The target was a thioesterase from Pseudomonadota: MSDAYKTYQGVIYPWHCDHMGHMNVMHYVGKFDEATWSLFSDMGLTGRRMRDEQKGMVAVEQNIQYKGELMAGDVVSVHSEIVKLTDKSATFRHEMRNVETGSIAAITTMTGLYFDRAARKAINLPDDIKAKLQDML

The starting binder was a nanobody (VHH), numbered sequentially along its chain: EVQLVESGGGLVQAGESLRLSCAASGSSIEGLRVGWYRQPPGKQREGVAAILTYGTPVYAESVKGRFAISKANAKNTVYLQMNSLRPEDTAVYYCKVRKGNSSYWGQGTQVTVSS

Folding the sequences together gives this model.
């Protein structure tokens, strides 16, 4: 099992599933998004900080590979790595696993851009955040 | 606790190749993120190449197509093959291994590329 950072764990409920009994793809995306927010918070780029400073991280590209189905009652976890860092952006790989079986359910690569909401433009990541991301890299 | 020792640096002419090695001890590097970083003179340390925990290599844009990272789990060693070297590649090169939430660094090896 890889030594990637765990950023999410949760249960699949019946309302996550479609008429075929599997988790709908929208909830894969949602859980990856929750993992991304958890990762931001751990590195110090919290929701409060971004609100107070009128900043944000905006998703500009996401690629998802669906590798296995998930059913109601499954417990899933997401494990994350930082793949690339630039002055204004960070690219993350998230891997979703079925906790009981250890199998990979989905993988995503996502790029987020640091954004000044007041000026509505991309800006450089703060030095403290860039340093934290570099250490996690 | 992981200890890392880099070797293979030196002085070379532009266009030549070098191969860096990073011998790890204290833990197996199998399943761990491993990578190479460099610090050019007077600049901040920057990422060069890494192998993700699932074996996928990633590269900085400036080295794509010229550098190749590999990992030999049986030898507990990480390699960086550096081809078509340029003066801009002059730097101290560092090996890094991540285990859990900790990063372990080697002491670095100097690479100098003259024109």
């Amino acid at each position: 099992m890889s030594d990637a950072y765990k950023t999410y764990q949760g249960v699949i409920y019946p309302w996550h599933c479609d008429h075929m009994g599997h988790m709908n793809v929208m909830h894969y995306v949602g859980k990856f998004d929750e993992a991304t927010w958890s990762l931001f918070s751990d590195m110090g780029l919290t929701g409060r900080r971004m609100r107070d400073e009128q900043k944000g991280m905006v998703a500009v590209e996401q690629n998802i590979q669906y590798k296995g189905e998930l059913m109601a009652g499954d417990v899933v976890s997401v494990h994350s790595e930082i793949v690339k860092l630039t002055d204004k952006s960070a690219t993350f790989r998230h891997e979703m696993r079925n906790v009981e079986t250890g199998s990979i359910a989905a993988i995503t690569t996502m790029t987020g851009l640091y954004f000044d909401r007041a000026a509505r433009k991309a800006i450089n990541l703060p030095d403290d955040i860039k340093a934290k991301l570099q250490d996690m890299l | 606790e992981v200890q890392l020792v880099e070797s293979g640096g030196g002085l070379v002419q532009a266009g030549e190749s070098l191969r860096l090695s990073c011998a790890a001890s204290g833990s197996s590097i199998e399943g761990l993120r491993v990578g190479w970083y460099r610090q050019p003179p007077g600049k901040q340390r920057e990422g060069v190449a890494a192998i993700l925990t699932y074996g996928t290599p990633v590269y900085a844009e400036s080295v794509k197509g010229r550098f190749a990272i590999s990992k030999a789990n049986a030898k507990n060693t990480v390699y960086l093959q550096m081809n078509s070297l340029r003066p801009e590649d002059t730097a101290v090169y560092y090996c890094k291994v991540r285990k859990g939430n900790s990063s372990y660094w080697g002491q670095g090896t100097q690479v100098t590329v003259s024109s």

All structures and effects on binding were predicted computationally, and none was measured.

## Step 1: G31R/R33N/L52I/R98M

Four mutations spanned the binder's three complementarity-determining regions (CDRs). The starting design, which served as the first reference, could not be placed reliably on the target, so its contacts were unknown. The set was predicted to impair binding, and the variant's placement was also uncertain.

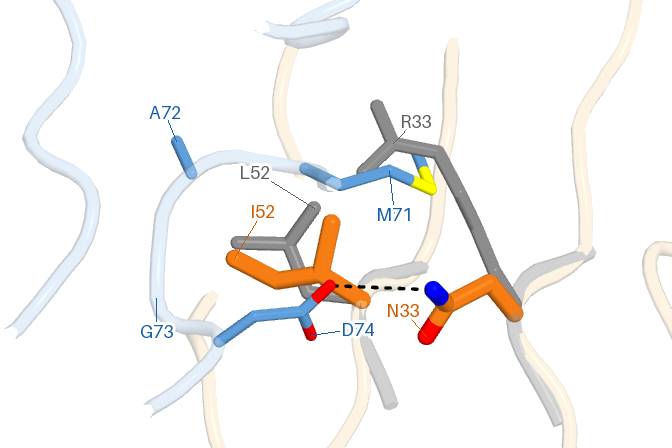
L52I and R33N near target M71, A72, G73 and D74, with the old binder overlaid on the new pose (old side chains gray, new ones orange, target residues blue). Throughout, dashed lines are the polar contacts of just the one model drawn; the text goes by what most predictions agree on, which may be fewer bonds.

## Step 2: R33V/T53R/V58L/K96N

This step removed positive charges from CDR1 and CDR3, added one to CDR2 and enlarged binder V58, all at positions without known partners. It was expected to hurt binding, and no dependable pose emerged to explain why.

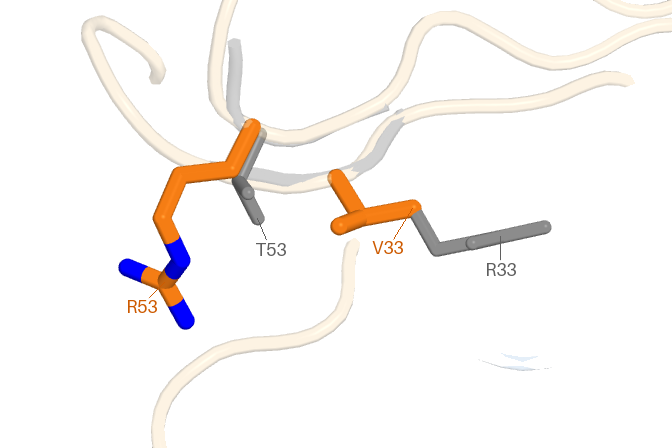
T53R and R33V, with the old binder overlaid on the new pose and no target residue close enough to draw.

## Step 3: N101Y

Binder N101 in CDR3, whose contacts were undefined, became a larger aromatic residue. The mutation was predicted to impair binding and left the binding mode unresolved.

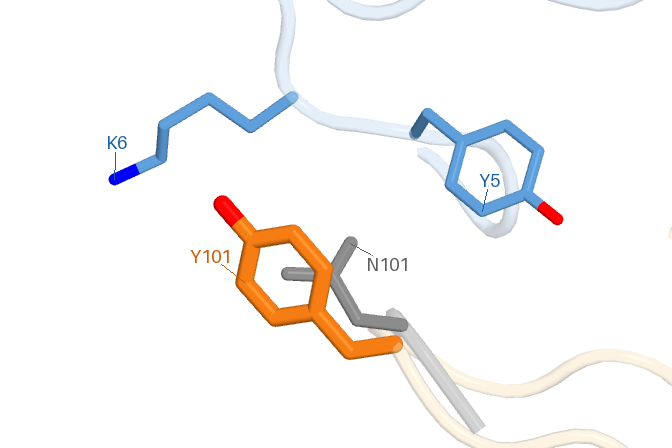
N101Y near target Y5 and K6, with the old binder overlaid on the new pose.

## Step 4: T53N

In CDR2, binder T53, with no assignable partner, exchanged its hydroxyl side chain for an amide. Although the position stayed polar, the change was expected to hurt binding. The complex remained too uncertain to interpret.

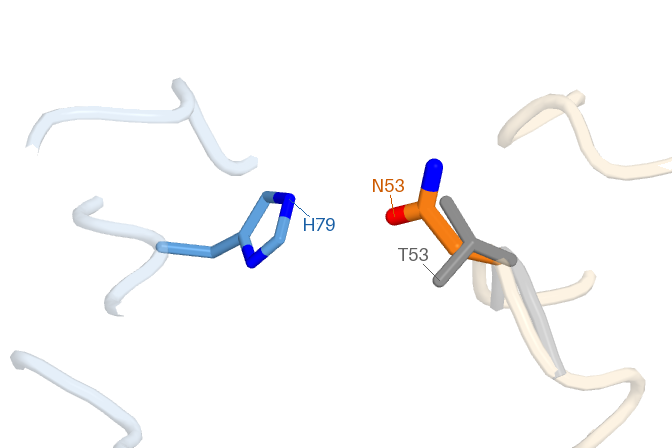
T53N near target H79, with the old binder overlaid on the new pose.

## Step 5: G31L/S103K

Two small binder residues without established contacts, G31 in CDR1 and S103 in CDR3, received longer side chains. Predicted binding was impaired, and the nanobody still lacked a settled position.

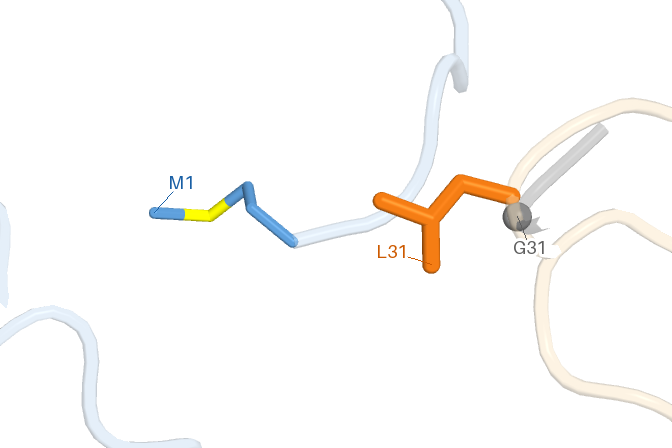
G31L near target M1.

## Step 6: Y54F/V58S

Within CDR2, where contacts remained unknown, binder Y54 lost its hydroxyl and V58 became small and polar. The pair was expected to hurt binding and gave no trustworthy pose. The starting design remained the reference.

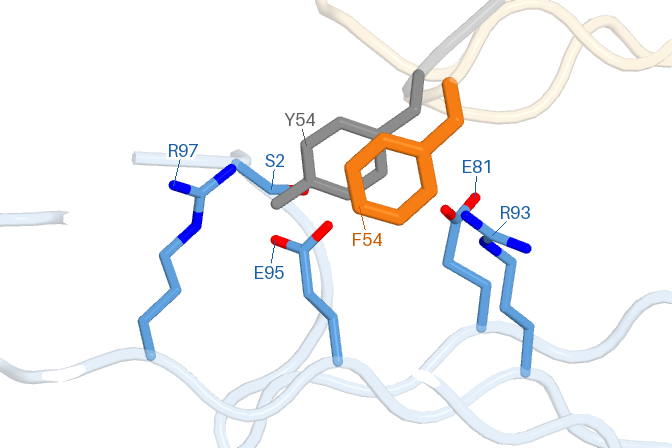
Y54F near target S2, E81, R93, E95 and R97.

## Step 7: L52M/R98Q

Binder L52 in CDR2 became an unbranched methionine, and R98 in CDR3 a neutral glutamine. Neither original residue had defined contacts. Together the mutations were predicted to improve binding greatly, and the variant became the reference.

The nanobody now adopted a credible pose. Its M52 lay against target strand residues E81 and V83, while Q98 only grazed target D3 and Y5. Flexible methionine may have fitted the strand better, or removing the long arginine may have let CDR3 settle. Their contributions could not be separated.

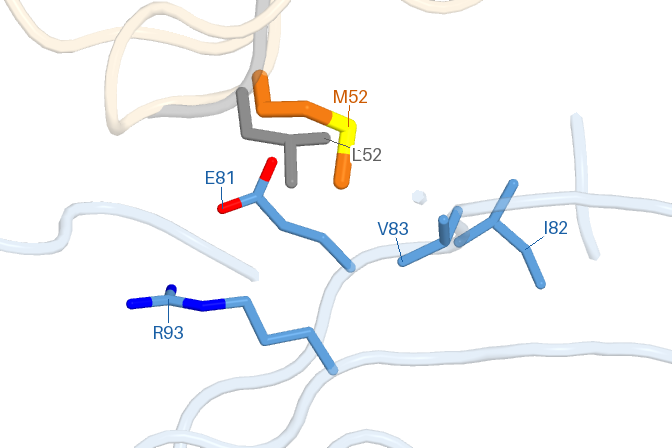
L52M near target E81, I82, V83 and R93.

## Step 8: N101I

Binder N101 rested against target Y5 and hydrogen-bonded to the backbone of K6. Replacing it with isoleucine was predicted to impair binding.

I101 touched target Y5 and M136, but its nonpolar side chain could not form the hydrogen bond. The pose shifted, bringing binder Q98 against target M136 and breaking framework contacts: Y37 with target Q134, Q44 with target D127, and the R45 salt bridge with target D135. The added packing apparently did not offset these losses.

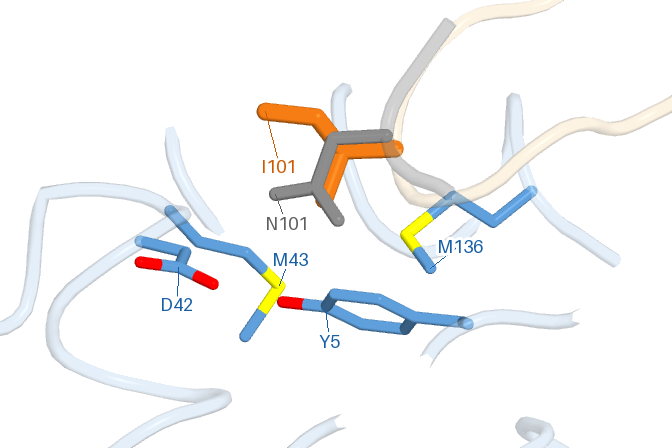
N101I near target Y5, D42, M43 and M136, with the old binder overlaid on the new pose.

## Step 9: V58I

Binder V58 in CDR2, which scarcely reached target V83, was lengthened by one carbon. This was expected to help binding, and the mutation was carried forward.

I58 sat against both V83 and L137 of the target. Fuller coverage of this hydrophobic patch probably outweighed the loss of binder Q44's hydrogen bond to the target D127 backbone.

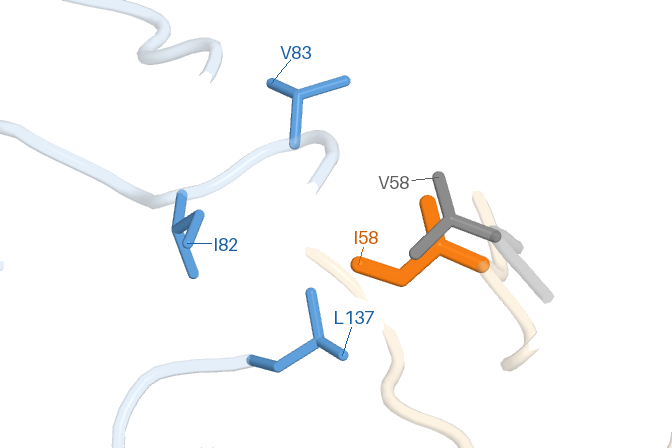
V58I near target I82, V83 and L137.

## Step 10: T53F

Binder T53 lay against target E81 and hydrogen-bonded to it through both backbone and side chain. Phenylalanine at this position was predicted to impair binding severely.

The ring contacted target A4, H79, S80, E81 and E95, but only the backbone hydrogen bond survived. The nanobody moved, and its framework residues Y37, R45 and G47 lost contacts with the target helix at Q134 and D135. The bulky ring likely displaced the binder, besides removing a useful hydroxyl.

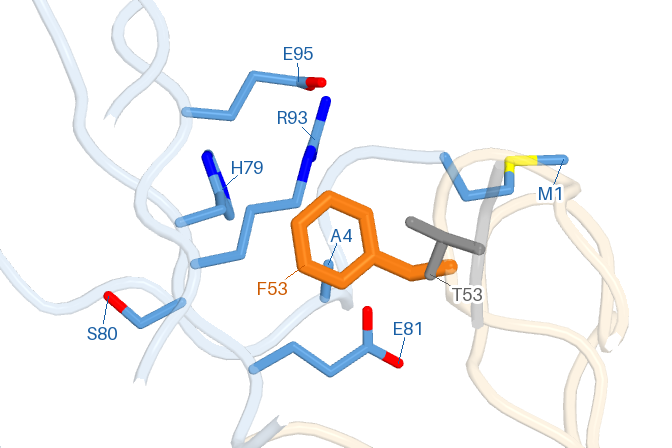
T53F near target A4, H79, S80, E81 and E95.

## Step 11: G31N/S102T

Binder G31 in CDR1 and S102 in CDR3, neither in consistent contact with the target, were both enlarged. The pair was expected to hurt binding badly, and the pose became unreliable. Direct contacts did not explain this result, although altered loop conformations might.

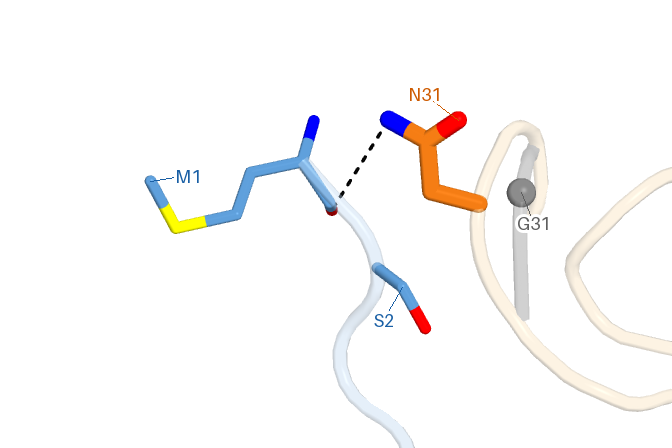
G31N near target M1 and S2.

## Step 12: M52L/Y54D/I58V/Q98R

This step restored three starting residues and put aspartate at binder position 54. In the reference, M52 touched target E81, Y54 met target R93, I58 covered target V83 and L137, and Q98 brushed target D3 and Y5.

A large impairment of binding was predicted, and the nanobody could no longer be placed with confidence. Undoing the gains of steps 7 and 9 was a plausible cause, leaving the effect of Y54D itself unknown.

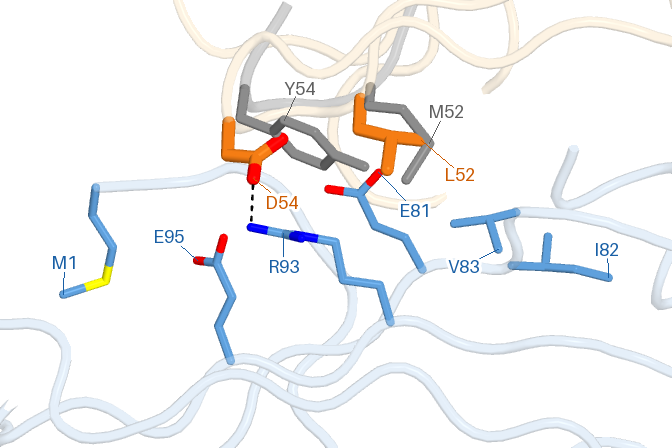
M52L and Y54D near target E81, I82, V83, R93 and E95.

## Step 13: G31N/Y54T/N101K/S102T

The pair from step 11 was combined with mutations of binder Y54, which touched target R93, and N101, which contacted target Y5 and the K6 backbone. The combination was predicted to improve binding substantially, and all four mutations entered the reference.

K101 preserved both of asparagine's interactions and added a salt bridge to target D42. T54 still met target R93, while N31 and T102 had no persistent partners. The salt bridge offered the likeliest explanation, since lysine's long chain can lie along an aromatic ring and still deliver a charge. N101K was not tested alone, however, and the contrast with step 11 showed how much an outcome could depend on accompanying mutations.

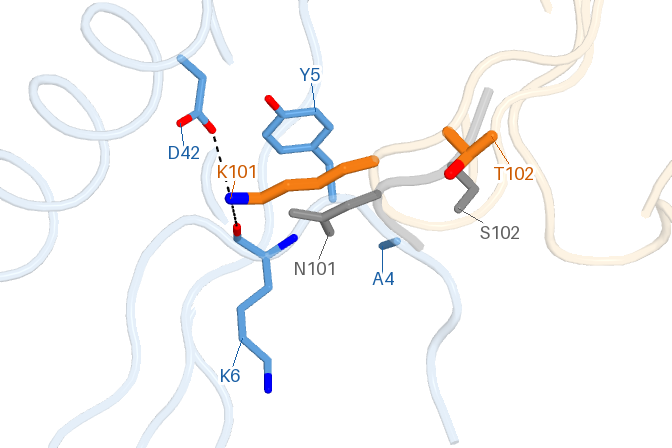
N101K and S102T near target A4, Y5, K6 and D42.

## Step 14: T53I/Q98V

Branched hydrophobic residues replaced binder T53, hydrogen-bonded to target E81, and Q98, in marginal contact with target D3 and Y5. This was expected to hurt binding considerably.

I53 touched target M1, H79 and E81 but lacked the side-chain hydrogen bond, and V98 skimmed target M136. The shifted pose gained some contacts, yet binder R33 lost its bond to target M136, and Y37 and R45 lost their hold on target D135. The resemblance to step 10 pointed to the threonine hydroxyl, though Q98V may have contributed.

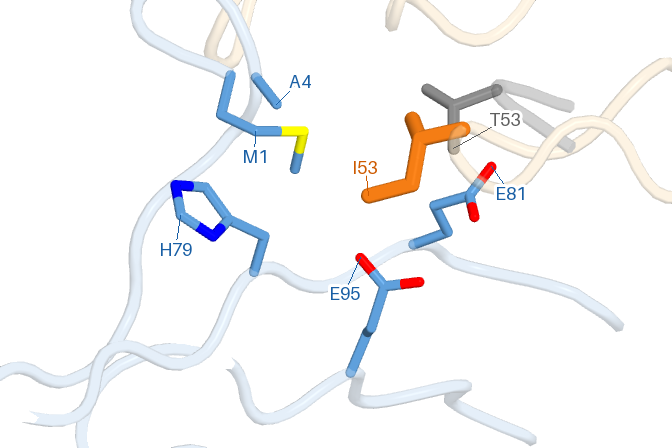
T53I near target M1, A4, H79, E81 and E95.

## Step 15: R33G/K101N

Two positive binder residues were replaced. R33 formed a salt bridge with target E81 and hydrogen bonds to the I82 and M136 backbones, while K101 engaged target Y5, K6 and D42. Predicted binding was sharply impaired, and no dependable pose remained. Because earlier references had held a pose with N101, removing R33 was the stronger suspect, but this was not isolated.

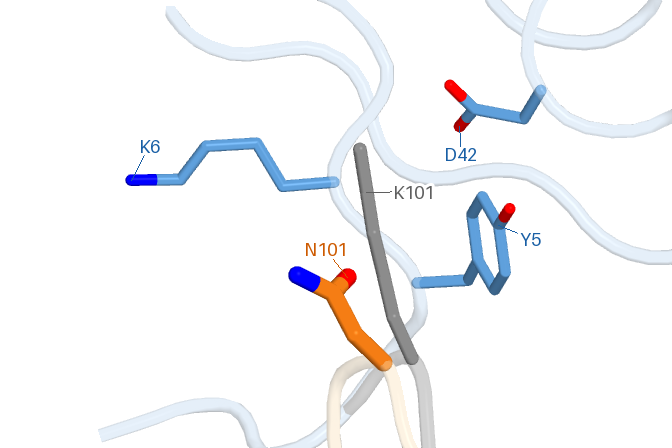
K101N near target Y5, K6 and D42, with the variant overlaid on the reference pose.

## Step 16: G100F/K101P

This step altered binder G100, which shared a backbone-to-backbone hydrogen bond with target D3, and K101, the partner of target Y5, K6 and D42. The mutations were expected to hurt binding greatly, and the binding mode became uncertain. A bulky ring beside a rigid proline probably distorted CDR3, and proline could not pair with D42.

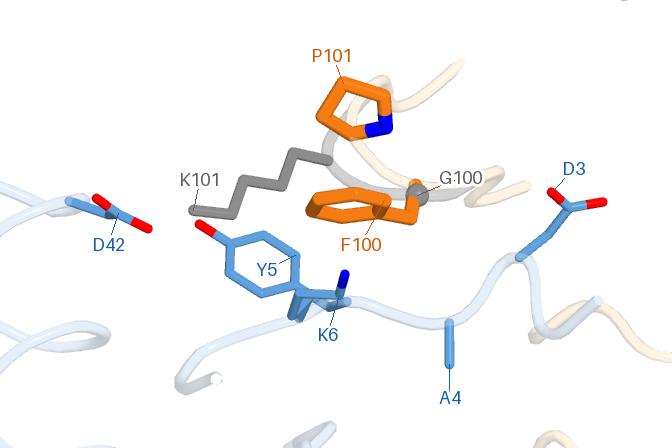
G100F and K101P near target D3, A4, Y5, K6 and D42, with the variant overlaid on the reference pose.

## Step 17: L32Y

Binder L32 in CDR1, which leaned on target D3, became tyrosine. The mutation was predicted to impair binding strongly.

Y32 still touched D3, but CDR3 contacts changed. Binder K99 parted from target D3, K101 lost its hydrogen bond to target K6, and G100 traded its bond with the D3 backbone for another to the same residue. The larger ring may have crowded the target's N-terminal loop out of alignment with CDR3.

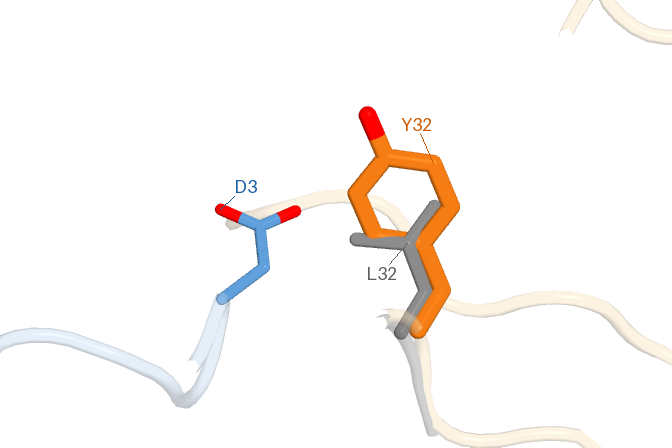
L32Y near target D3.

## Final design and target preferences

The best design came from step 13 and carried G31N/L52M/Y54T/V58I/R98Q/N101K/S102T. Its interface was modelled confidently, and it was predicted to bind far better than the starting nanobody.

Final sequence: EVQLVESGGGLVQAGESLRLSCAASGSSIENLRVGWYRQPPGKQREGVAAIMTTGTPIYAESVKGRFAISKANAKNTVYLQMNSLRPEDTAVYYCKVQKGKTSYWGQGTQVTVSS

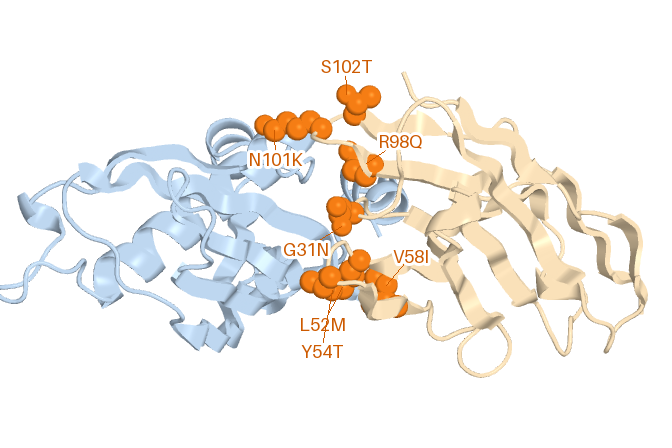
The final complex, with the target pale blue, the binder pale orange and side chains that differ from the start as orange spheres.

The predictions favored a binder that engaged three parts of the target together. At the strand residues E81, V83 and R93, they favored a positive R33 and a small hydroxyl-bearing T53 directed at E81, a flexible hydrophobic M52, and an I58 large enough to span target V83 and L137. Threonine sufficed at binder position 54. At the target's N-terminal loop, they favored an aliphatic L32, a flexible G100 and a long, positive K101 that also reached target D42. At the C-terminal helix, binder K96 and framework residues Y37, R45, G47 and W105 held target Q134 and D135.

The predictions disfavored hydrophobic replacements at binder positions 53 and 101, tyrosine at 32, and combinations that removed R33 or stiffened the CDR3 tip. Polarity alone did not appear sufficient at 53, where asparagine also fared worse in the starting design. Added bulk was favored where it filled out a hydrophobic patch, but not where it cost a hydrogen bond and pulled the framework away from target D135.